# A nanobody against the strands of a subtilisin inhibitor domain

Exposed β-strands pose a mixed chemical problem. At this site, small aliphatic side chains and aromatic rings lay among serines, arginines and backbone polar groups, so a binder had to cover nonpolar surface without leaving polar atoms stranded. The target was a subtilisin inhibitor domain-containing protein from Pseudonocardiaceae, or possibly one domain of it, and the binder was a nanobody (VHH). All structures and outcomes here were computed, and none was checked by experiment.

Target sequence: MFRILAATASMLVAAAVPALAESGPEVRLALSVTYYDNTFAVGSLSCSPIGGQHRNPEGACAELYGASGDIAAADREMTRVCPMHYEPVTVRAVGWYGDGIVDYTRTYGNSCVFANSAGQLWNI

Starting nanobody: QLQLVESGGGLVQAGGSMRLSCAASGSISGYIMGWHRQAPGKQRELVAAIIEGFALYDDSVKGRFTISRDNTKNTVYLQMNSLKVEDTAVYYCARYDRDPGYPPYWGQGTQVTVSS

The predicted pose of the binder on its target:
């Protein structure tokens, strides 16, 4: 009798949005950014759960999930004109995205291009 | 205050091997650890970094150097194989802060000299 009653009704309402609570596949990345003058940053990203030694892990995970783990596709469209000089910024990610291994490297032509086109993943 | 002490440096012939150790006075568990080097007249550069068992390597050392850690001994290692004269530098151990706004803790450095 009872047993079932009132408690059951209320819990069903709370479960109304289960699919939207999914965070996506597990992500674990080691990250580095090396500038032309050999100054550098090293960090990490965790997704599911969100974390890591990262300035904006929430934004980075959202961006990476939006690109289905394609780090190159997560870069932003530039809205500024940058100088054309070559002072490279090289980024690297190693780890996994879900069941897939990540071993990614890219070089941006200078720090202006990097600052204005690189995704939140590199905010370390 | 955390202290990092490098050891294992010295003189080695090209093609040889050497293992560096970095002993920390406190826990390294959960921290990113790294090795950097500074050759005469050059800026300090990242050699390798390790997070939980994932390692990043500078392209100039990939395949020749291996970073590893033993969290129970608070020690980080750099195994250097197939050494080249260009690897001659002072090698520094680093423990990166968990807060990106803070600088790493640095060791005092150990000299590695590779002779031809």
């Amino acid at each position: 009798m009872f047993r079932i009653l009132a408690a059951t009704a209320s819990m069903l309402v709370a479960a109304a949005v289960p699919a939207l609570a999914e965070s996506g596949p597990e992500v674990r990345l080691a990250l580095s950014v090396t500038y032309y003058d050999n100054t550098f940053a090293v960090g990490s990203l965790s997704c599911s759960p969100i974390g890591g030694q990262h300035r904006n892990p929430e934004g980075a995970c959202a961006e990476l999930y939006g690109a289905s783990g394609d780090i190159a596709a997560a870069d932003r469209e530039m809205t500024r004109v940058c100088p054309m000089h070559y002072e490279p910024v090289t980024v690297r990610a190693v780890g996994w995205y879900g069941d897939g291994i990540v071993d990614y490297t890219r070089t941006y032509g200078n720090s202006c291009v990097f600052a204005n086109s690189a995704g939140q993943l590199w905010n370390i | 205050q955390l202290q990092l002490v490098e050891s294992g440096g010295g003189l080695v012939q090209a093609g040889g091997s050497m293992r560096l150790s970095c002993a920390a006075s406190g826990s390294i568990s959960g921290y990113i650890m790294g090795w950097h080097r500074q050759a005469p007249g050059k800026q300090r550069e990242l050699v390798a970094a390790i997070i939980e068992g994932f390692a990043l390597y500078d392209d100039s050392v990939k395949g020749r150097f291996t970073i590893s850690r033993d969290n129970t001994k608070n020690t980080v290692y750099l195994q250097m194989n197939s050494l080249k004269v260009e690897d001659t530098a002072v090698y520094y151990c680093a423990r990166y802060d968990r807060d990106p706004g803070y600088p790493p803790y640095w060791g005092q450095g150990t000299q590695v000299t590779v002779s031809s």

Numbering runs sequentially along each chain and follows no antibody scheme. Each variant was made from the best design so far, called the reference, and compared with it. Every replacement was in the nanobody.

## Binder residues facing the target's Val42 and Gln53

Ala49→Asp, in CDR2, was predicted to weaken binding. The alanine had only grazed the target's Val42, and with aspartate the complex could not be modelled with confidence. A carboxylate is costly to remove from water, and a neighboring valine would probably have offered nothing in return.

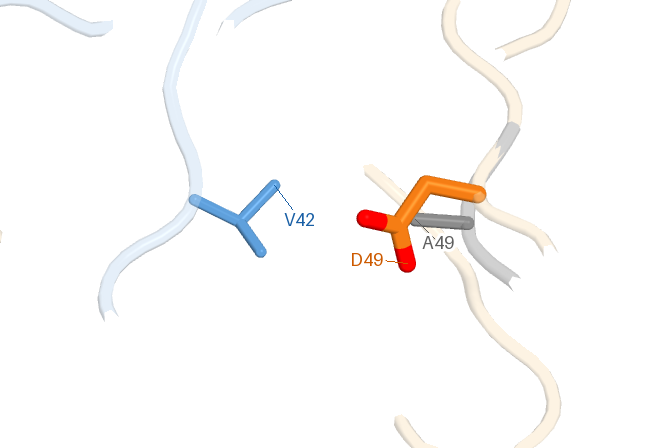
Ala49→Asp beside the target's Val42, with the old side chain in gray, the new one in orange and the target in blue. The close-ups each come from a single predicted structure, whose polar contacts are dashed; the text counts only contacts that most of the models share.

Ile32→Val, in CDR1, ranked lower than the reference. Isoleucine had rested against the target's Val42, Gly43 and Gln53, whereas the valine variant had no reliable placement. Valine is one carbon shorter and may have lacked the reach this position needed.

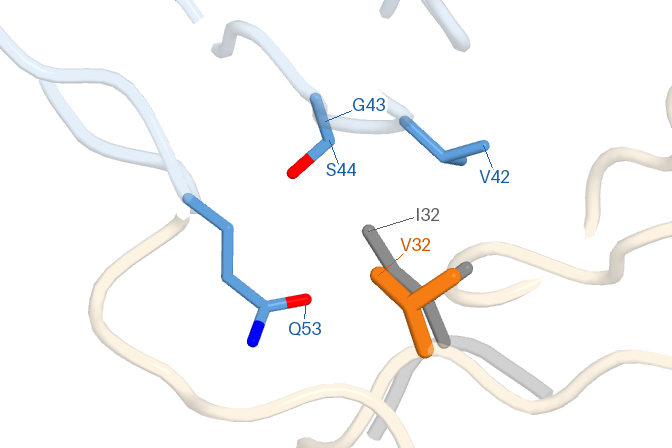
Ile32→Val with the target's Val42, Gly43, Ser44 and Gln53.

At the same position, Ile32→Tyr was disfavored by the calculation. No dependable model showed what became of isoleucine's contacts. A broad, rigid ring may have been hard to accommodate so close to the target's strand, which would mean that reach alone was not enough.

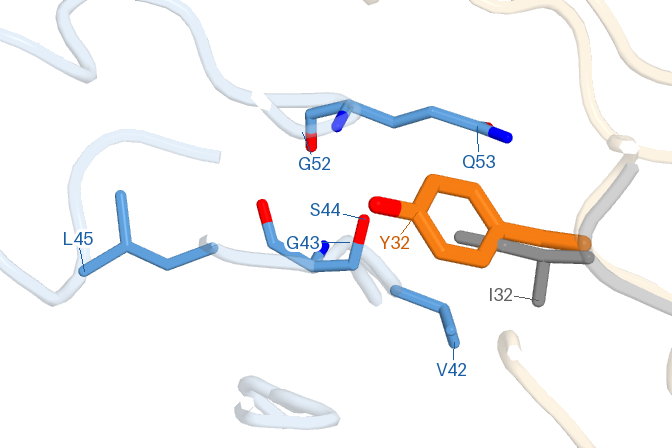
Ile32→Tyr, laid onto the reference's pose, near the target's Val42 to Leu45, Gly52 and Gln53.

In CDR3, Tyr96→Thr gave a predicted loss. The tyrosine had lain against the target's Phe40 and Val42, and the variant's position on the target was uncertain. An aromatic ring suits such nonpolar neighbors, and the much smaller threonine probably could not cover them.

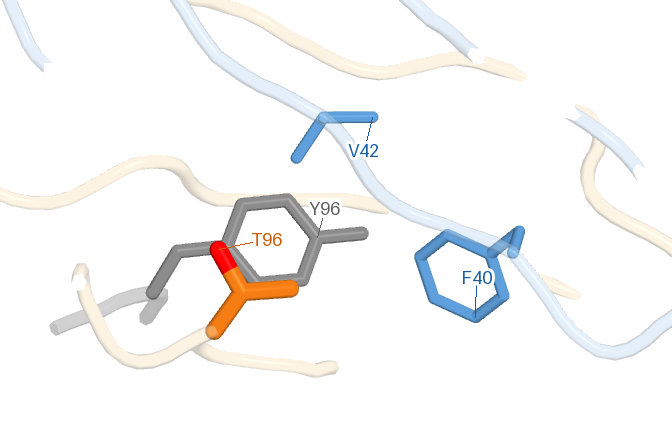
Tyr96→Thr opposite the target's Phe40 and Val42.

Arg98→His, also in CDR3, was computed to be unfavorable. Arginine had leaned on the target's Gln53, which a shorter, stiffer histidine might have struggled to reach, although the variant gave no trustworthy structure to confirm this. The starting design remained the reference.

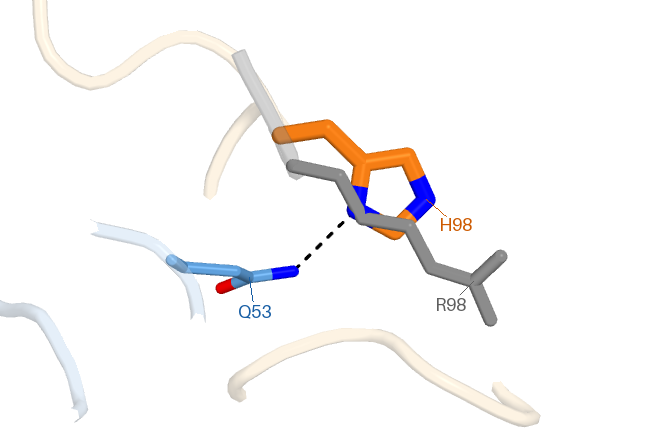
Arg98→His next to the target's Gln53.

## CDR2 and the target's strands around Ala30

Phe54→Ile was predicted to strengthen binding greatly. In CDR2, phenylalanine had contacted the target's Gly95 and Trp96. Isoleucine kept both and added Arg28, Ala30 and Val94. The compact, branched side chain seemed to settle among these residues better than a flat ring, showing that a smaller residue can sometimes touch more of its partner. This variant became the reference.

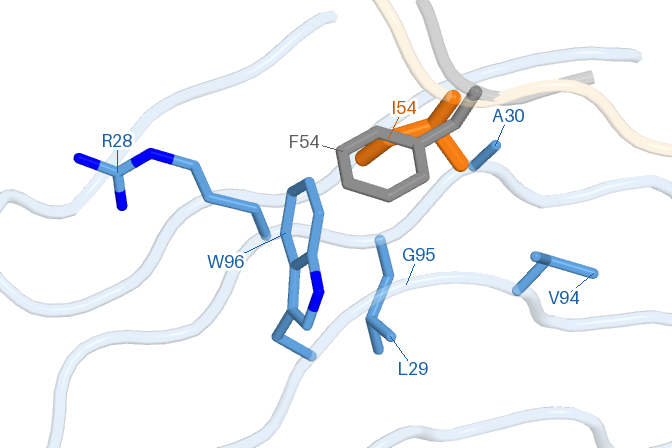
Phe54→Ile among the target's Arg28, Leu29, Ala30, Val94, Gly95 and Trp96.

Two residues along, Leu56→Met ranked lower. Both side chains met the target's Ala30, Leu31, Ser32 and Val94, so the local contacts did not explain the result. Elsewhere, the binder's framework residue Gln43 lost touch with the target's Asp37. That loss, or the cost of ordering a more flexible side chain, may have mattered. Leucine stayed.

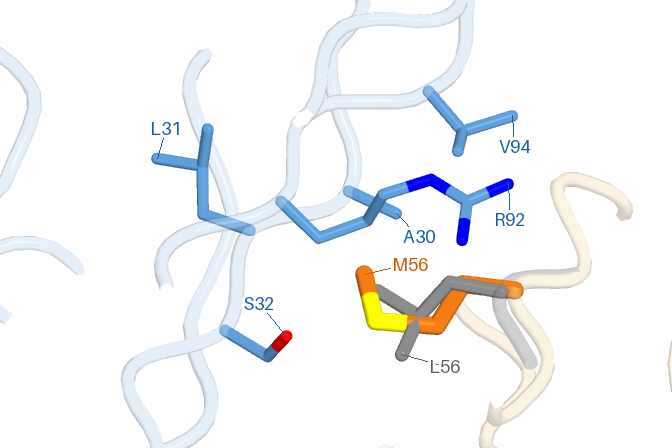
Leu56→Met against the target's Ala30, Leu31, Ser32, Arg92 and Val94.

## Along the target's strand from Val42 to Ser44

Back in CDR1, Ile32→Gln produced a predicted gain. Isoleucine's packing against the target's Val42, Gly43 and Gln53 gave way to a faint contact with Gln53 alone. The new interactions appeared elsewhere: the binder's Gln43 hydrogen-bonded to the target's Asp37 neighbor, Asn38, and the binder's Glu52 both touched and hydrogen-bonded to the target's Ser44.

The benefit therefore seemed indirect. Glutamine is longer than valine and more slender and flexible than tyrosine, and it may have let the nanobody seat itself in a way neither allowed. The new reference carried Gln32 along with Ile54.

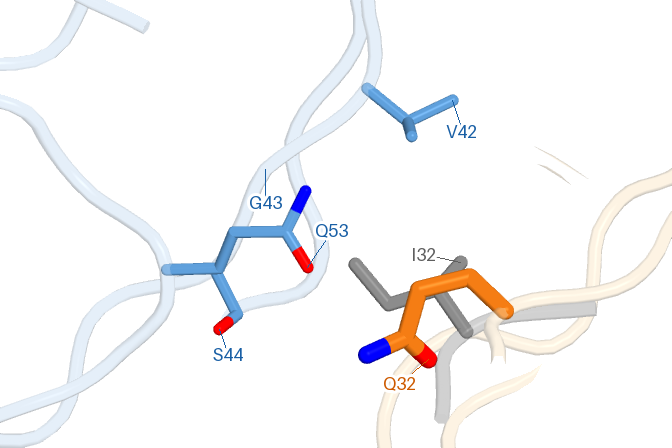
Ile32→Gln beside the target's Val42, Gly43, Ser44 and Gln53.

The calculation disfavored Ile51→Tyr in CDR2. Isoleucine had spanned the target's Ala30, Val42 and Ser44, while tyrosine lay against Leu29 and Ser44 and hydrogen-bonded to Ser46. The binder also gained a hydrogen bond from Gln32 to the target's Gly43 backbone, and its Leu46 and Pro100 reached the target's Val42 and His54, respectively.

However, the binder's Gln43 lost its hold on the target's Asn38, and the hydrogen bond from the binder's Glu52 to Ser44 disappeared. The bulky ring may have shifted the interface, trading useful contacts for less valuable ones. Isoleucine was retained.

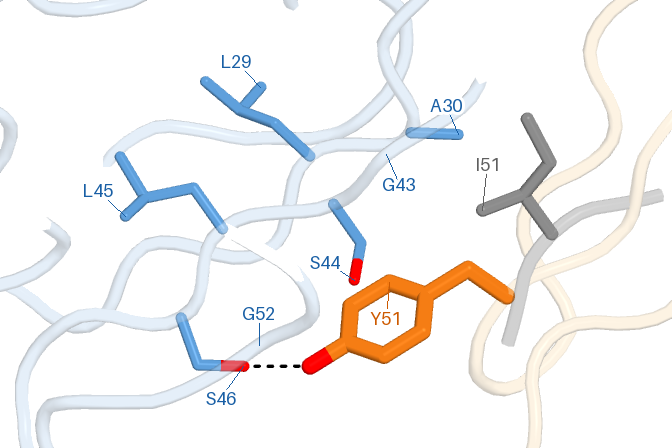
Ile51→Tyr with target residues including Leu29, Ala30, Ser44 and Ser46.

## Near the target's Gln53, Arg55 and Arg92

Pro100→Glu, in CDR3, left predicted binding about the same. Like proline, glutamate rested against the target's Arg55, and it added a salt bridge to that residue. The binder's Gln32 also gained a hydrogen bond to the target's Gln53. The charge pair may have done little more than repay the cost of shedding water, and the replacement was not kept.

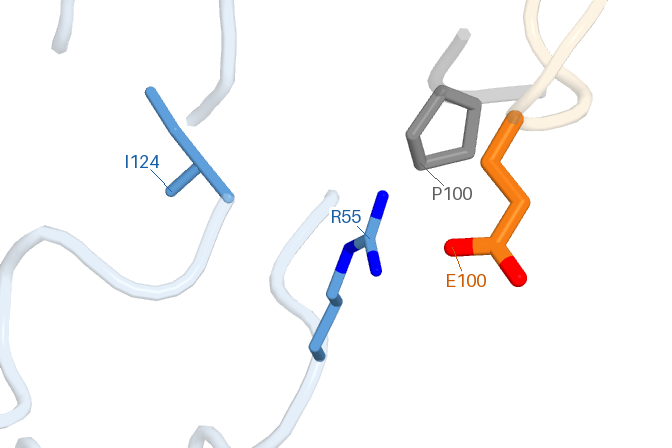
Pro100→Glu near the target's Arg55 and Ile124.

In the same loop, Asp97→Tyr was predicted to weaken binding. Either residue made only glancing contact with the target's Gln53. The binder's Arg98 gained a backbone hydrogen bond to Gln53, and its Pro100 reached the target's Ile124, so the contacts did not account for the loss. Aspartate stayed.

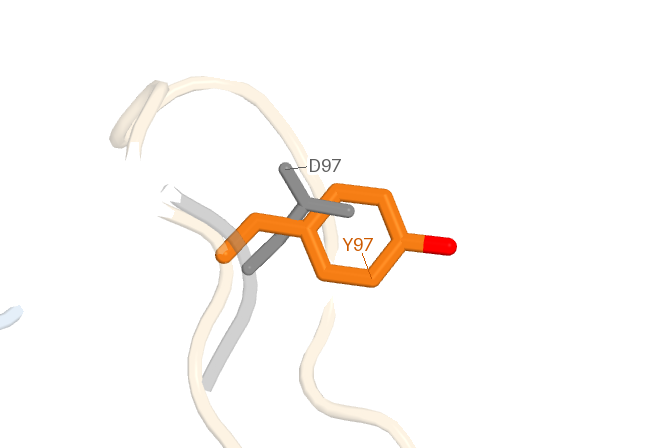
Asp97→Tyr, with no target residue close enough to be drawn.

Tyr57→His, in CDR2, ranked about level with the reference. Both rings merely brushed the target's Arg92, suggesting that this side chain contributed little. New hydrogen bonds to the target's Gln53, from the binder's Gln32 and the backbone of its Arg98, brought no clear advantage, and the reference was unchanged.

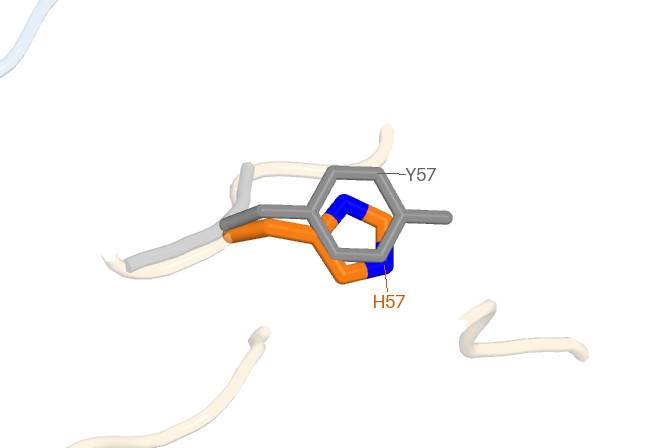
Tyr57→His, with no target residue near enough to appear.

Pro100→Asn was computed to be favorable. Where proline had touched the target's Arg55, asparagine lay against Ala41 and hydrogen-bonded to the backbone of Val42, moving this CDR3 contact from a target loop to a strand. A short, neutral amide is well suited to pairing with exposed backbone.

The binder's Gln32 again bonded to the target's Gln53. Because that bond had also appeared with Glu100 without benefit, the strand contact was the likelier source of the gain. Asn100 joined Gln32 and Ile54 in the reference.

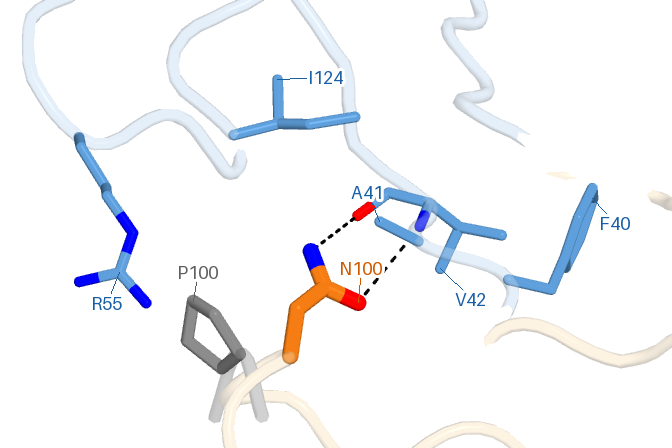
Pro100→Asn with the target's Phe40, Ala41, Val42, Arg55 and Ile124.

## CDR2 beside the target's Trp96, Arg92 and Ser44

Ile54→Pro caused a large predicted loss. In this reference, isoleucine had contacted the target's Arg28, Leu29, Ala30, Val94 and Trp96. Proline kept most of these but exchanged Ala30 for Gly95. The binder's Ile51 and Glu52 also lost their packing against the target's Val42 and Ser44, respectively, although its Tyr57 gained a backbone hydrogen bond to the target's Arg92.

Proline restricts the backbone and may have distorted CDR2. Of the three residues tried here, only isoleucine reached Ala30, which hinted that this contact mattered. It was retained.

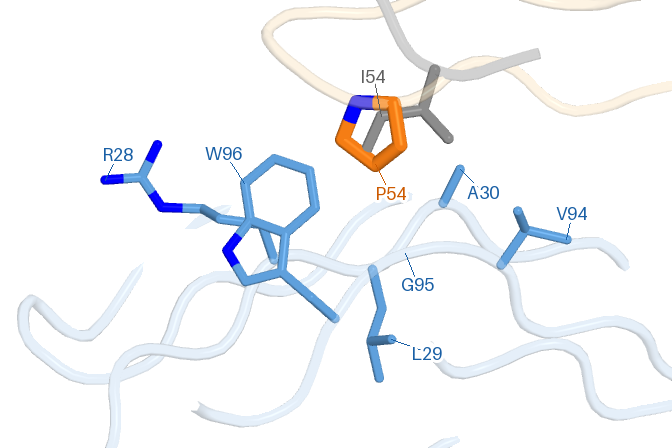
Ile54→Pro among the target's Arg28 to Ala30 and Val94 to Trp96.

Asp58→Gln was computed to be roughly neutral. Aspartate had formed a salt bridge with the target's Arg92, which glutamine scarcely reached, while the backbone of the binder's Tyr57 gained a hydrogen bond to that arginine. Either the new bond compensated or the salt bridge had been worth little. The reference kept aspartate.

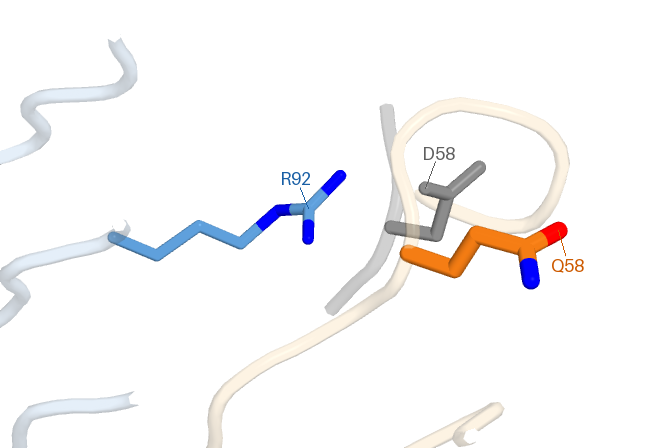
Asp58→Gln beside the target's Arg92.

Glu52→Lys ranked far lower than the reference. Glutamate had sat against the target's Ser44 and hydrogen-bonded to it, and with lysine no convincing complex emerged. Lysine reverses the charge, lengthens the side chain and cannot accept a hydrogen bond as a carboxylate does. Any of these differences could have been responsible.

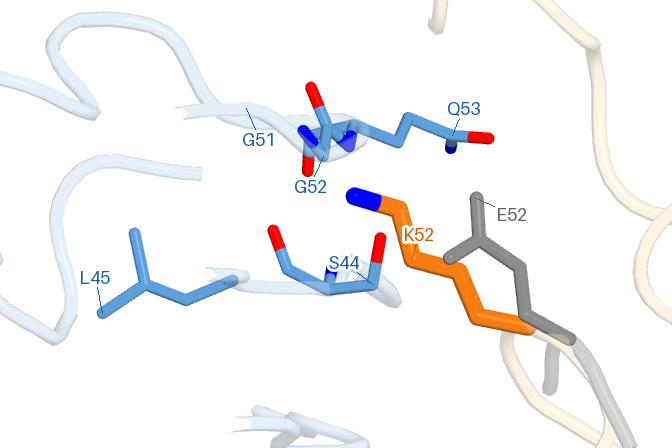
Glu52→Lys, laid onto the reference's pose, near the target's Ser44, Leu45, Gly51, Gly52 and Gln53.

## The interface as a whole

The best design carried Ile32→Gln + Phe54→Ile + Pro100→Asn. It ranked far higher than the start, and its interface was predicted with confidence.

Final nanobody: QLQLVESGGGLVQAGGSMRLSCAASGSISGYQMGWHRQAPGKQRELVAAIIEGIALYDDSVKGRFTISRDNTKNTVYLQMNSLKVEDTAVYYCARYDRDNGYPPYWGQGTQVTVSS

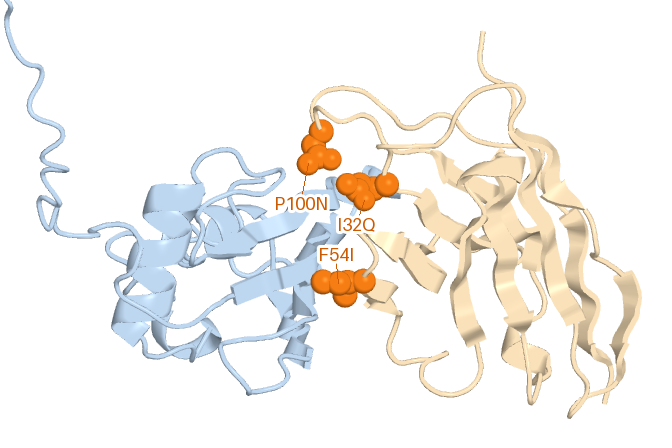
The final complex, with the target in pale blue, the nanobody in pale orange and the side chains that differ from the start as orange spheres.

The predictions favored a binder that covered two nonpolar patches. In CDR2, the branched aliphatic residues Ile51, Ile54 and Leu56 converged on the target's Ala30, with the latter two also covering Val94. In CDR3, the aromatic Tyr96 lay over the target's Phe40 and Val42, joined at Phe40 by the binder's framework residues His36 and Leu46, which were not varied.

Around these patches, the calculation preferred well-placed polar groups on the binder. These were a flexible amide at position 32, which in the final model touched the target's Val42 and bonded to Gln53, a carboxylate at 52 for the target's Ser44, and a short amide at 100 for the Val42 backbone. Salt bridges seemed less decisive, since adding one at 100 or removing one at 58 changed little. The bridge from the binder's Lys62 to the target's Asp103 went untested.

The predictions argued most strongly against proline at binder position 54 and lysine at 52, and much preferred isoleucine to phenylalanine at 54. They also disfavored tyrosine at 32, 51 or 97, aspartate at 49, methionine at 56, and the shorter side chains tried at 32, 96 and 98. Overall, they favored side chains whose shape and hydrogen bonding matched the target's strands without disturbing neighboring contacts.